User: How can a nanobody hold a surface made mostly of strands and loops, where greasy side chains lie among charges of both signs? That is the problem at this site on a DNA-binding winged helix-turn-helix protein from Sphingomonadales.

Target sequence: MYYQPMLVRPVVSIAPFSLPIPAGDPGGKTIAFGEFLAIPAARSLTRRGEPIDIGGRAFDLLIALLRRRGTIVTKQEIMRQVWPSTVVDEGNLRFQMAALRKLLGNDRDMIKTVSGRGYVLIDDRRLLG

Starting nanobody: QVQLVESGGGLAQAGGSLRLSCAASGRTDDLLLMAWFRQPPGKEREFVAAGLWLAGKTYYADSVKGRFTISRDNAKNTVYLQMNSLKPEDTAVYYCAASDRVGSLREEYFQYWGQGTQVTVSS

Modelled complex:
């Protein structure tokens, strides 16, 4: 067998020497994908350590996909998560998806459109891990 | 609910070829990953090959690389395993498997399984 049994790895903790972290909350777990590092609690995205300027809705969209990576997330589910208090149409989702894909640059193909269904974020490096 | 049916197994001589087919029916639109596994006599079931068609990628166990090819038809309902340069070690029950998610190539991550088809390779 030439694949490792652990496809999905725990996010490697980069927990710094951080004394002000509140008790009881582990704080932003780091989510690694492609060349990127996302920290949901800090609402930050870096690529190889360099900050990426990302809009709030595009970041929420990214997190919605990352938390369900490898599975199809329907347009309706994404819209409920990204716009929980606002009625929006699919044009708003398409705009944010285009913005997110542009920010991912060479890694934009990690987010696949599944016609008639929704989107799936695939990090196939994890199949080997 | 997805049903997978394998066919094409049988007896082959070492150095020969066989082509296995896996016909999928039911709610196949949700399938993201399709694979072949095999269970040699007296051994645990092991991974052989997989297709991740949305990403245009295929994966192979080292023992079959260069000899086996996974593919699918244009209608996306049938997956094939072309098995060339067969060896007696390839003797096994071959299973088609499918998943509606992309997480792992370990058998525990596959939700749907066929009944298996016997491949026997003699010296």
């Amino acid at each position: 067998m030439y694949y490792q049994p652990m496809l999905v790895r725990p996010v490697v903790s980069i927990a710094p020497f951080s004394l002000p972290i509140p008790a009881g909350d582990p704080g932003g777990k780091t989510i690694a994908f492609g060349e990127f590092l996302a920290i949901p609690a800090a609402r930050s995205l870096t690529r190889r350590g360099e900050p990426i300027d990302i809009g709030g809705r595009a970041f929420d969209l990214l997190i919605a996909l990352l938390r369900r990576r490898g599975t199809i997330v329907t347009k309706q589910e994404i819209m409920r998560q990204v716009w929980p208090s606002t009625v929006v149409d699919e044009g708003n989702l398409r705009f944010q998806m285009a913005a997110l894909r542009k920010l991912l640059g060479n890694d934009r193909d990690m987010i696949k459109t599944v016609s008639g269904r929704g989107y799936v974020l695939i990090d196939d490096r994890r199949l080997l891990g | 609910q997805v049903q997978l049916v394998e066919s094409g197994g049988g007896l082959a001589q070492a150095g020969g070829s066989l082509r296995l087919s896996c016909a999928a029916s039911g709610r196949t639109d949700d399938l993201l990953l399709m694979a072949w596994f095999r269970q040699p006599p007296g051994k645990e079931r092991e991974f052989v090959a997989a297709g991740l068609w949305l990403a245009g990628k295929t994966y192979y166990a080292d023992s079959v690389k260069g000899r086996f090819t996974i593919s699918r038809d244009n209608a996306k309902n049938t997956v094939y395993l072309q098995m060339n340069s067969l060896k007696p070690e390839d003797t096994a029950v071959y299973y088609c498997a499918a998943s509606d998610r992309v997480g792992s190539l370990r058998e525990e991550y596959f939700q749907y399984w066929g009944q298996g088809t016997q491949v026997t390779v003699s010296s």

Advisor: All structures and binding effects here are computed, not measured. Numbering is sequential along each chain and follows no antibody scheme.

In the binder's CDR1 loop, D30 forms a salt bridge with target R117, and L32 rests on target I72. In CDR2, L52 meets target I122, L54 meets target K112, and K57 pairs with target D124. Binder Y59 hydrogen-bonds to that same aspartate and lies against target L127 and L128. In CDR3, V102 touches target I122 and shares a backbone hydrogen bond with target G70. Each step builds on the working design, the best so far.

User: Does K57M raise, lower or preserve binding?

Advisor: It lowers predicted binding sharply. Binder K57 lies against target D124 and forms a salt bridge with it, while the methionine variant has no reliable pose. Methionine is similarly long but neutral, so the lost charge is the likely cause. K57 stays.

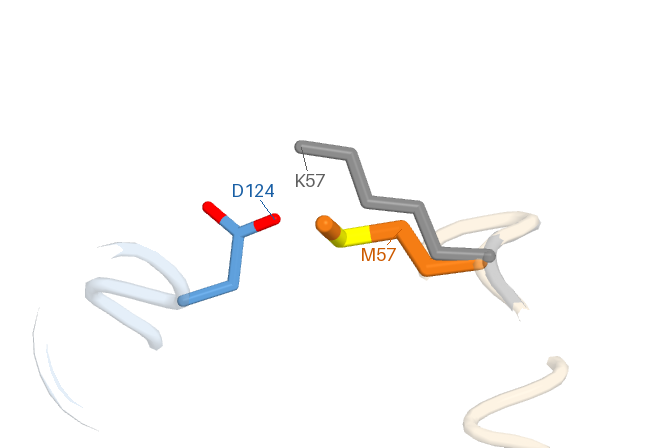
K57M overlaid on the earlier pose near target D124, with the old side chain gray, the new one orange and target residues blue. Dashes in these pictures mark polar contacts in a single prediction; a bond that most other predictions lack is treated as absent in the text.

User: I need a binder at least as good as the working design. Does D30L+V102I+G103S+R106V clear that bar?

Advisor: It roughly matches it in the predictions, so nothing is adopted. In a shifted pose, L30 gives up the salt bridge to target R117, while I102 keeps its backbone bond and adds packing against target G70 and L127. Binder S103 only grazes the target, and position 106 makes no lasting contact. Loss and gain may cancel.

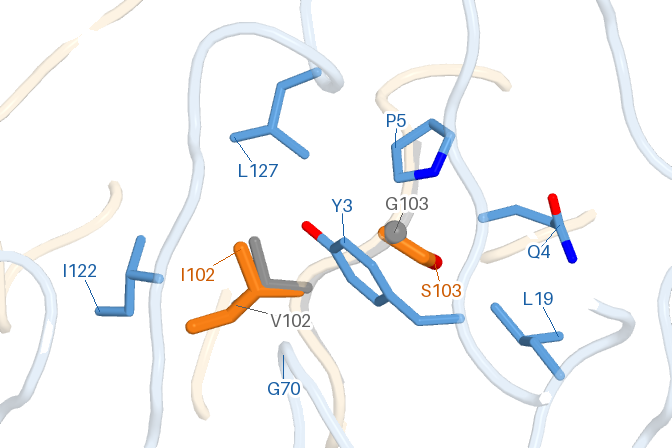
V102I+G103S on the new pose, with target residues including G70, I122 and L127.

User: Is L32I+V102I better, worse or the same?

Advisor: Worse, by prediction, and it is dropped. Binder I32 adds target T71 to the I72 contact, and I102 again gains packing. But the pose shifts, separating L52 from target I122 and L54 from target K112. The local gains apparently cost more in CDR2.

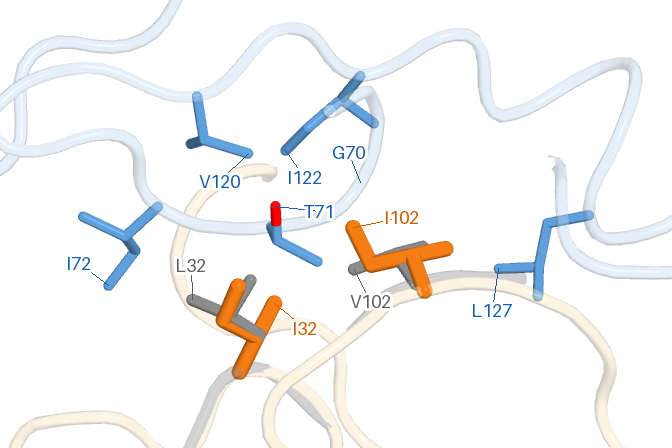
L32I+V102I on the new pose, near target T71, I72, I122 and L127.

User: What happens to binding with L54R?

Advisor: It is predicted to get much weaker, so L54 stays. The leucine rests against target K112, whereas the arginine variant finds no convincing placement. Putting a positive charge beside that lysine plausibly replaces packing with repulsion.

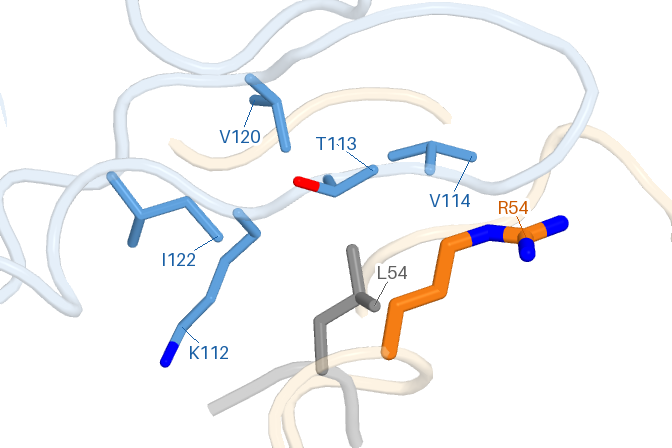
L54R beside target K112, T113, V114, V120 and I122.

User: Would Y59K+D100S+G103L+L105R be worth keeping?

Advisor: No, predicted binding declines. Binder K59 still reaches target L128 but lacks the tyrosine's hydrogen bond to target D124 and its packing against target L127. The other swapped positions make only glancing contacts, and V102 leaves target I122 as the pose moves. Losing the ring and hydroxyl may matter, though this step cannot isolate that.

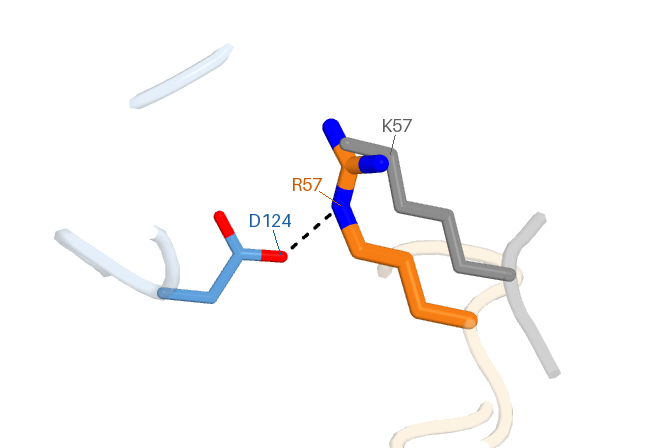
K57R beside target D124.

User: After those swaps are set aside, how well does the binder do with K57R+D100R+R101V+E108S? In the order tried, this step comes just before the Y59K set, and both start from the same working design.

Advisor: It is expected to bind about as well as before, and is not adopted. Binder R57 preserves the salt bridge to target D124, suggesting that either positive side chain can serve. V101 settles against target T71, while binder positions 100 and 108 make little or no contact. The shifted pose brings target R117 a salt bridge from binder D29, but also the like charge of binder R27.

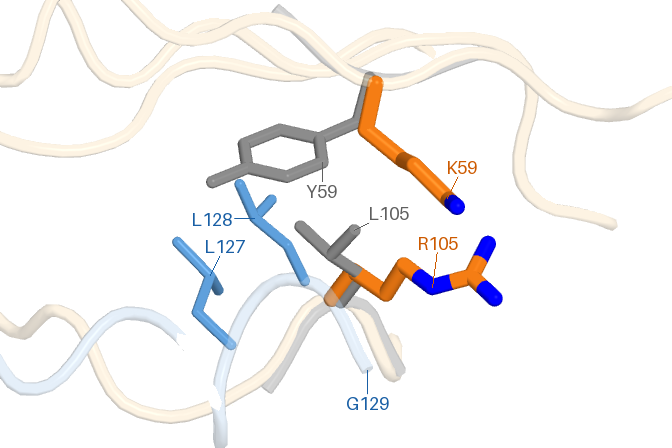
Y59K+L105R on the new pose, near target L127, L128 and G129.

User: Does L32Y+L52F+L54M+R101K raise, lower or preserve binding?

Advisor: It lowers predicted binding greatly and is discarded. The three leucines sit against target I72, I122 and K112, and the variant has no dependable pose. Two aromatic rings might crowd that surface, but no single swap can be blamed.

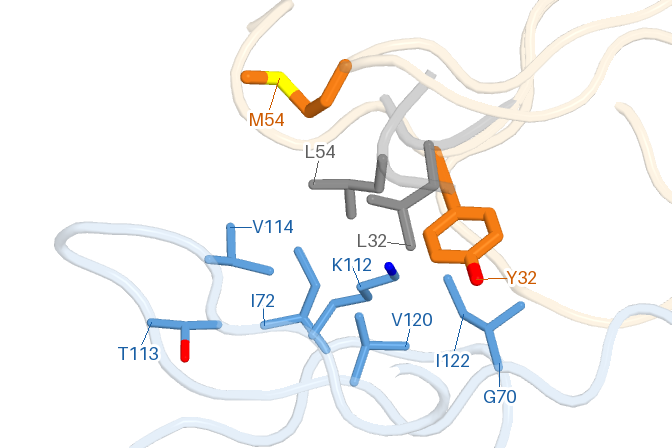
L32Y+L54M overlaid on the earlier pose, near target I72, K112, V120 and I122.

User: Does A55M at least match the working design?

Advisor: Yes, and it is predicted to surpass it. Binder A55 only brushes target K112, whereas methionine packs against both K112 and I122 of the target as the pose adjusts. Its long, flexible side chain probably fills space that alanine leaves empty. A55M enters the working design.

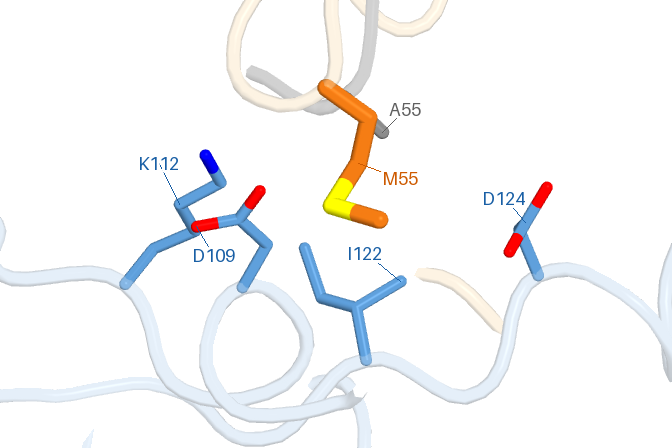
A55M among target D109, K112, I122 and D124.

User: Is L32G better, worse or the same?

Advisor: Far worse, as modelled. Binder L32 leans on target I72, but glycine makes no lasting contact and the nanobody adopts a different pose. Removing the side chain probably takes away an anchor and may loosen the loop. L32 stays.

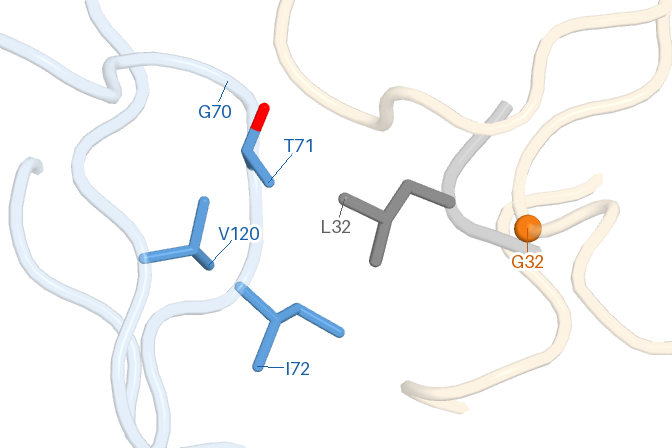
L32G near target G70, T71, I72 and V120.

User: What happens if we go with L32V?

Advisor: Predicted binding gets much weaker, so this is dropped too. Where leucine reaches target I72, the valine variant yields no trustworthy pose. Valine is greasy but one carbon smaller, which suggests that reach matters here.

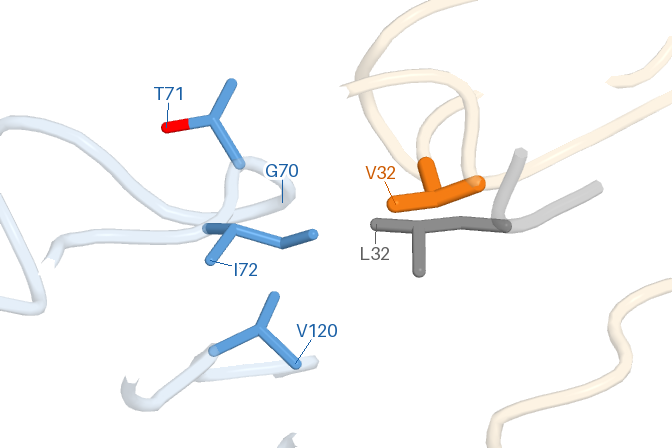
L32V near target G70, T71, I72 and V120.

User: Would D30N+L32I+L54I+G103Q be worth keeping?

Advisor: Yes, predicted binding improves, and all four swaps carry forward. Binder N30 replaces the salt bridge to target R117 with a hydrogen bond, and I32 moves from target I72 to V120. I54 stays against target K112, and Q103 grazes target L127. The unchanged binder R101 gains a hydrogen bond to the target's R69 backbone and packs against its G70 and T71. L32I also belongs to an earlier losing pair, so its value may depend on its partners.

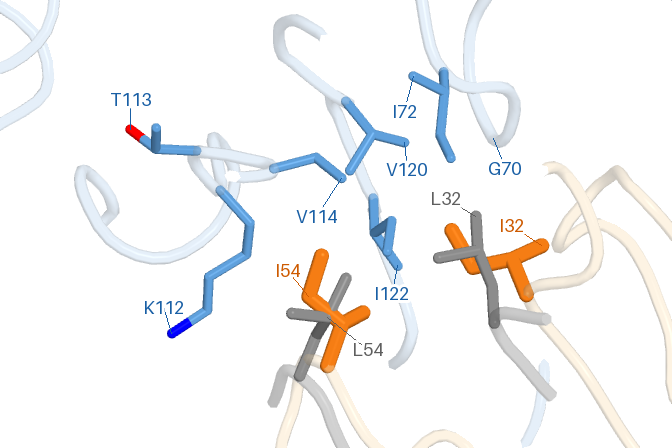
L32I+L54I with target residues including I72, K112 and V120.

User: After D29V+R101I+S104N+L105I, how well does it bind?

Advisor: It is expected to bind less well, so none is kept. V29 still touches target R117 but loses aspartate's salt bridge and backbone hydrogen bond. I101 leaves target R69, G70 and T71 for target P16. N104 and I105 gain hydrogen bonds to the target backbone at G129 and L127, apparently too little compensation.

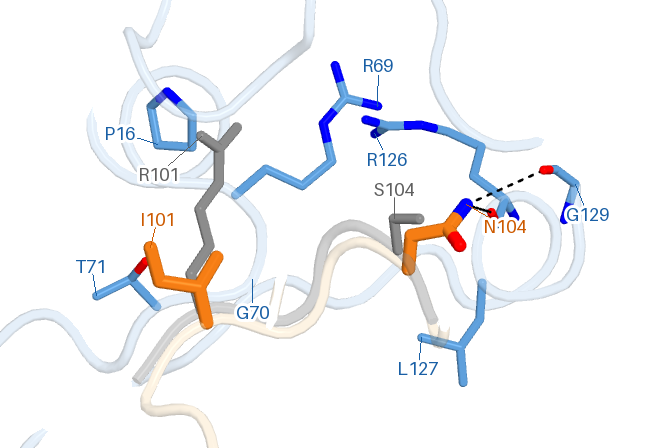
R101I+S104N near target P16, R69, G70, T71 and G129.

User: Does N30S+I32T+D100L+L105N raise, lower or preserve binding?

Advisor: It lowers predicted binding steeply and is rejected. S30 loses the hydrogen bond to target R117, T32 sits on target I72 instead of V120, and N105 merely skims target L127, where leucine packs. Binder position 100 remains peripheral, and the shifted pose costs K57 its packing against target D124. Making two greasy contacts polar plausibly contributes.

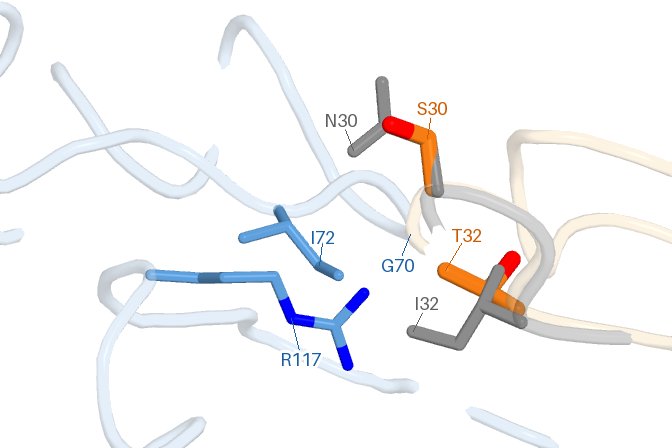
N30S+I32T on the new pose, near target G70, I72 and R117.

User: Does R101K clear the bar set by the working design?

Advisor: It about matches it in the predictions, and R101 stays. Lysine keeps the packing against target G70 and T71 but loses the hydrogen bond to target R69, while binder Y59 slips off target L128. Neither lost contact seems essential here.

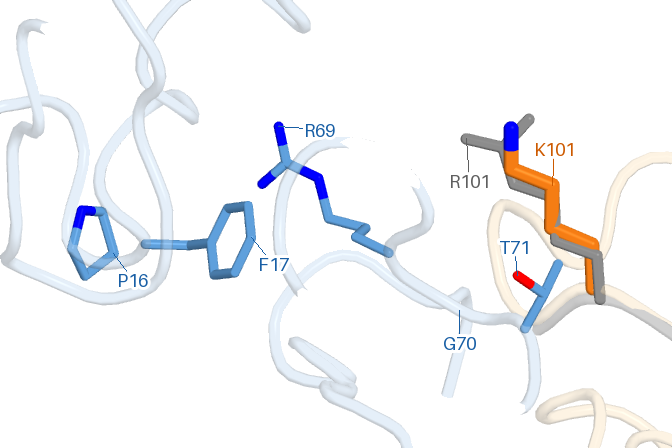
R101K beside target P16, F17, R69, G70 and T71.

User: Is M34D+D100E better, worse or the same?

Advisor: Better, by prediction, and both swaps join the working design. Binder position 34 has no lasting target contact before or after, and E100 grazes target G70 and T71 just as aspartate does. The contacts do not explain this gain.

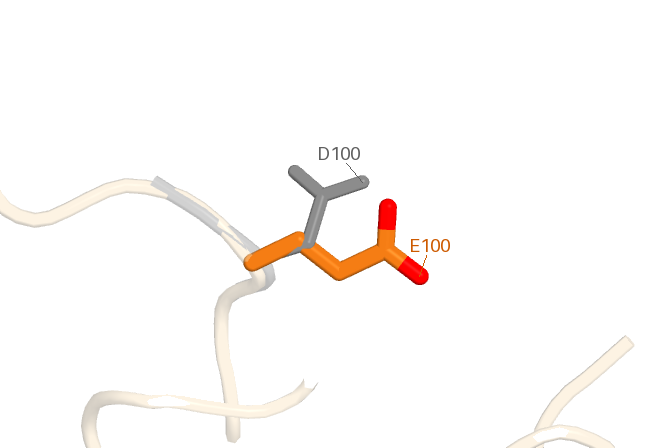
D100E, with no target residue close enough to be drawn.

User: What happens with K57D+L105M?

Advisor: Predicted binding gets far weaker, and the pair is dropped. D57 loses contact with target D124, and binder Y59 loses its hydrogen bond there as the pose shifts. M105 keeps target L127 but releases L128. Repulsion between the two aspartates is a likely contributor, and the result fits the need for positive charge suggested by K57M.

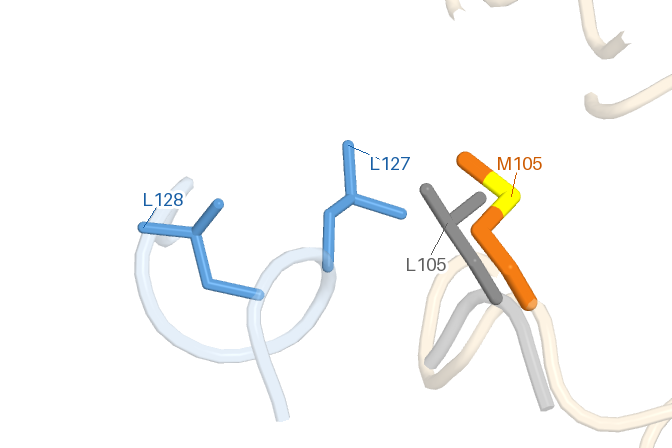
L105M beside target L127 and L128.

User: Would K57R+S104D+L105P+R106Q be worth adopting?

Advisor: No, predicted binding declines heavily. R57 retains the salt bridge to target D124 but not the packing. P105 holds only L128 of the target's two leucines, while D104 and Q106 brush target R9. In the shifted pose, Y59 leaves target L127 and R101 loses its bond to target R69. Proline may distort CDR3, although its effect is not isolated.

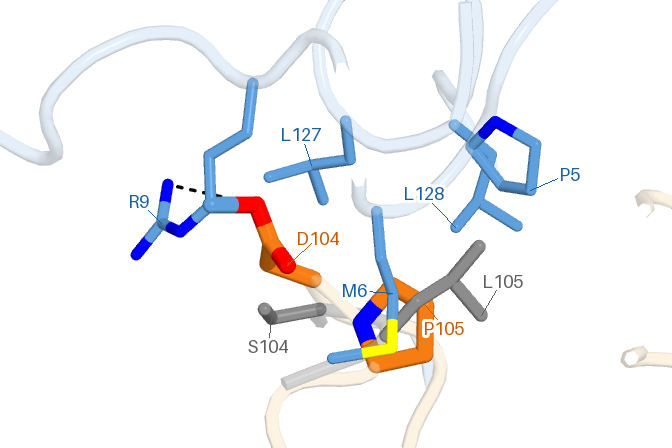
S104D+L105P on the new pose, near target R9, L127 and L128.

User: After I32F+R101V, how well does it bind?

Advisor: It is expected to bind much less well, so neither is kept. F32 meets target I72 and V114 in place of V120, and the pose moves. V101 keeps target T71 but loses R69 and G70. Since R101V appears in an earlier neutral step, the bulky ring is the likelier cause, though the backgrounds differ.

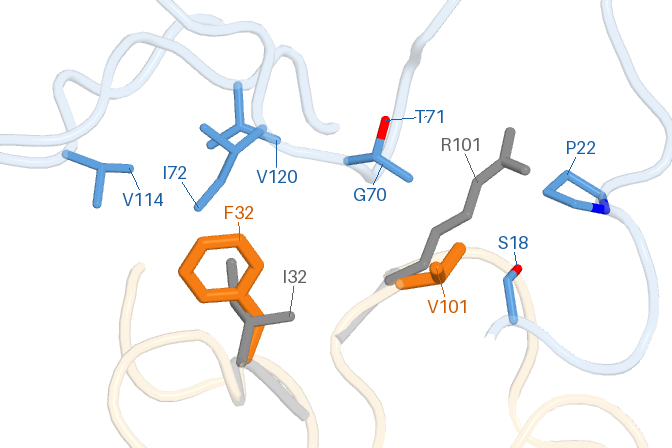
I32F+R101V on the new pose, near target T71, I72, V114 and V120.

User: Which design is best overall?

Advisor: The one carrying D30N+L32I+M34D+L54I+A55M+D100E+G103Q. It is predicted to bind far better than the start, and its interface is modelled with confidence.

Final sequence: QVQLVESGGGLAQAGGSLRLSCAASGRTDNLILDAWFRQPPGKEREFVAAGLWIMGKTYYADSVKGRFTISRDNAKNTVYLQMNSLKPEDTAVYYCAASERVQSLREEYFQYWGQGTQVTVSS

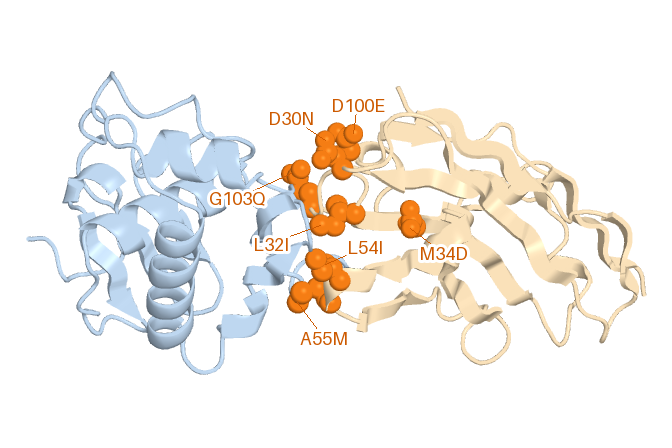
The whole final complex, with the target pale blue, the binder pale orange and side chains that differ from the start as orange spheres.

User: What does this target want from a binder?

Advisor: In CDR2, the predictions favor a positive side chain at 57 facing target D124, with Y59 bonding to that aspartate and covering target L127 and L128. They favor greasy residues at binder 52, 54 and 55 over target K112 and I122. Methionine at 55 is the only gain traced to a single swap.

In CDR1, they favor leucine or isoleucine at 32, against target I72 or V120, and the best design offers target R117 a hydrogen bond from N30. In CDR3, arginine or lysine at 101 lies along target G70 and T71, V102 bonds to the target backbone, and L105 covers the target's leucine pair. Binder D34 and E100 are favored together, for no evident reason.

The predictions argue against removing or reversing the charge at binder 57, placing arginine at 54, or shrinking 32. Aromatic rings at 32, lysine at 59 and replacements for L105 also look risky, though they appear only alongside other swaps.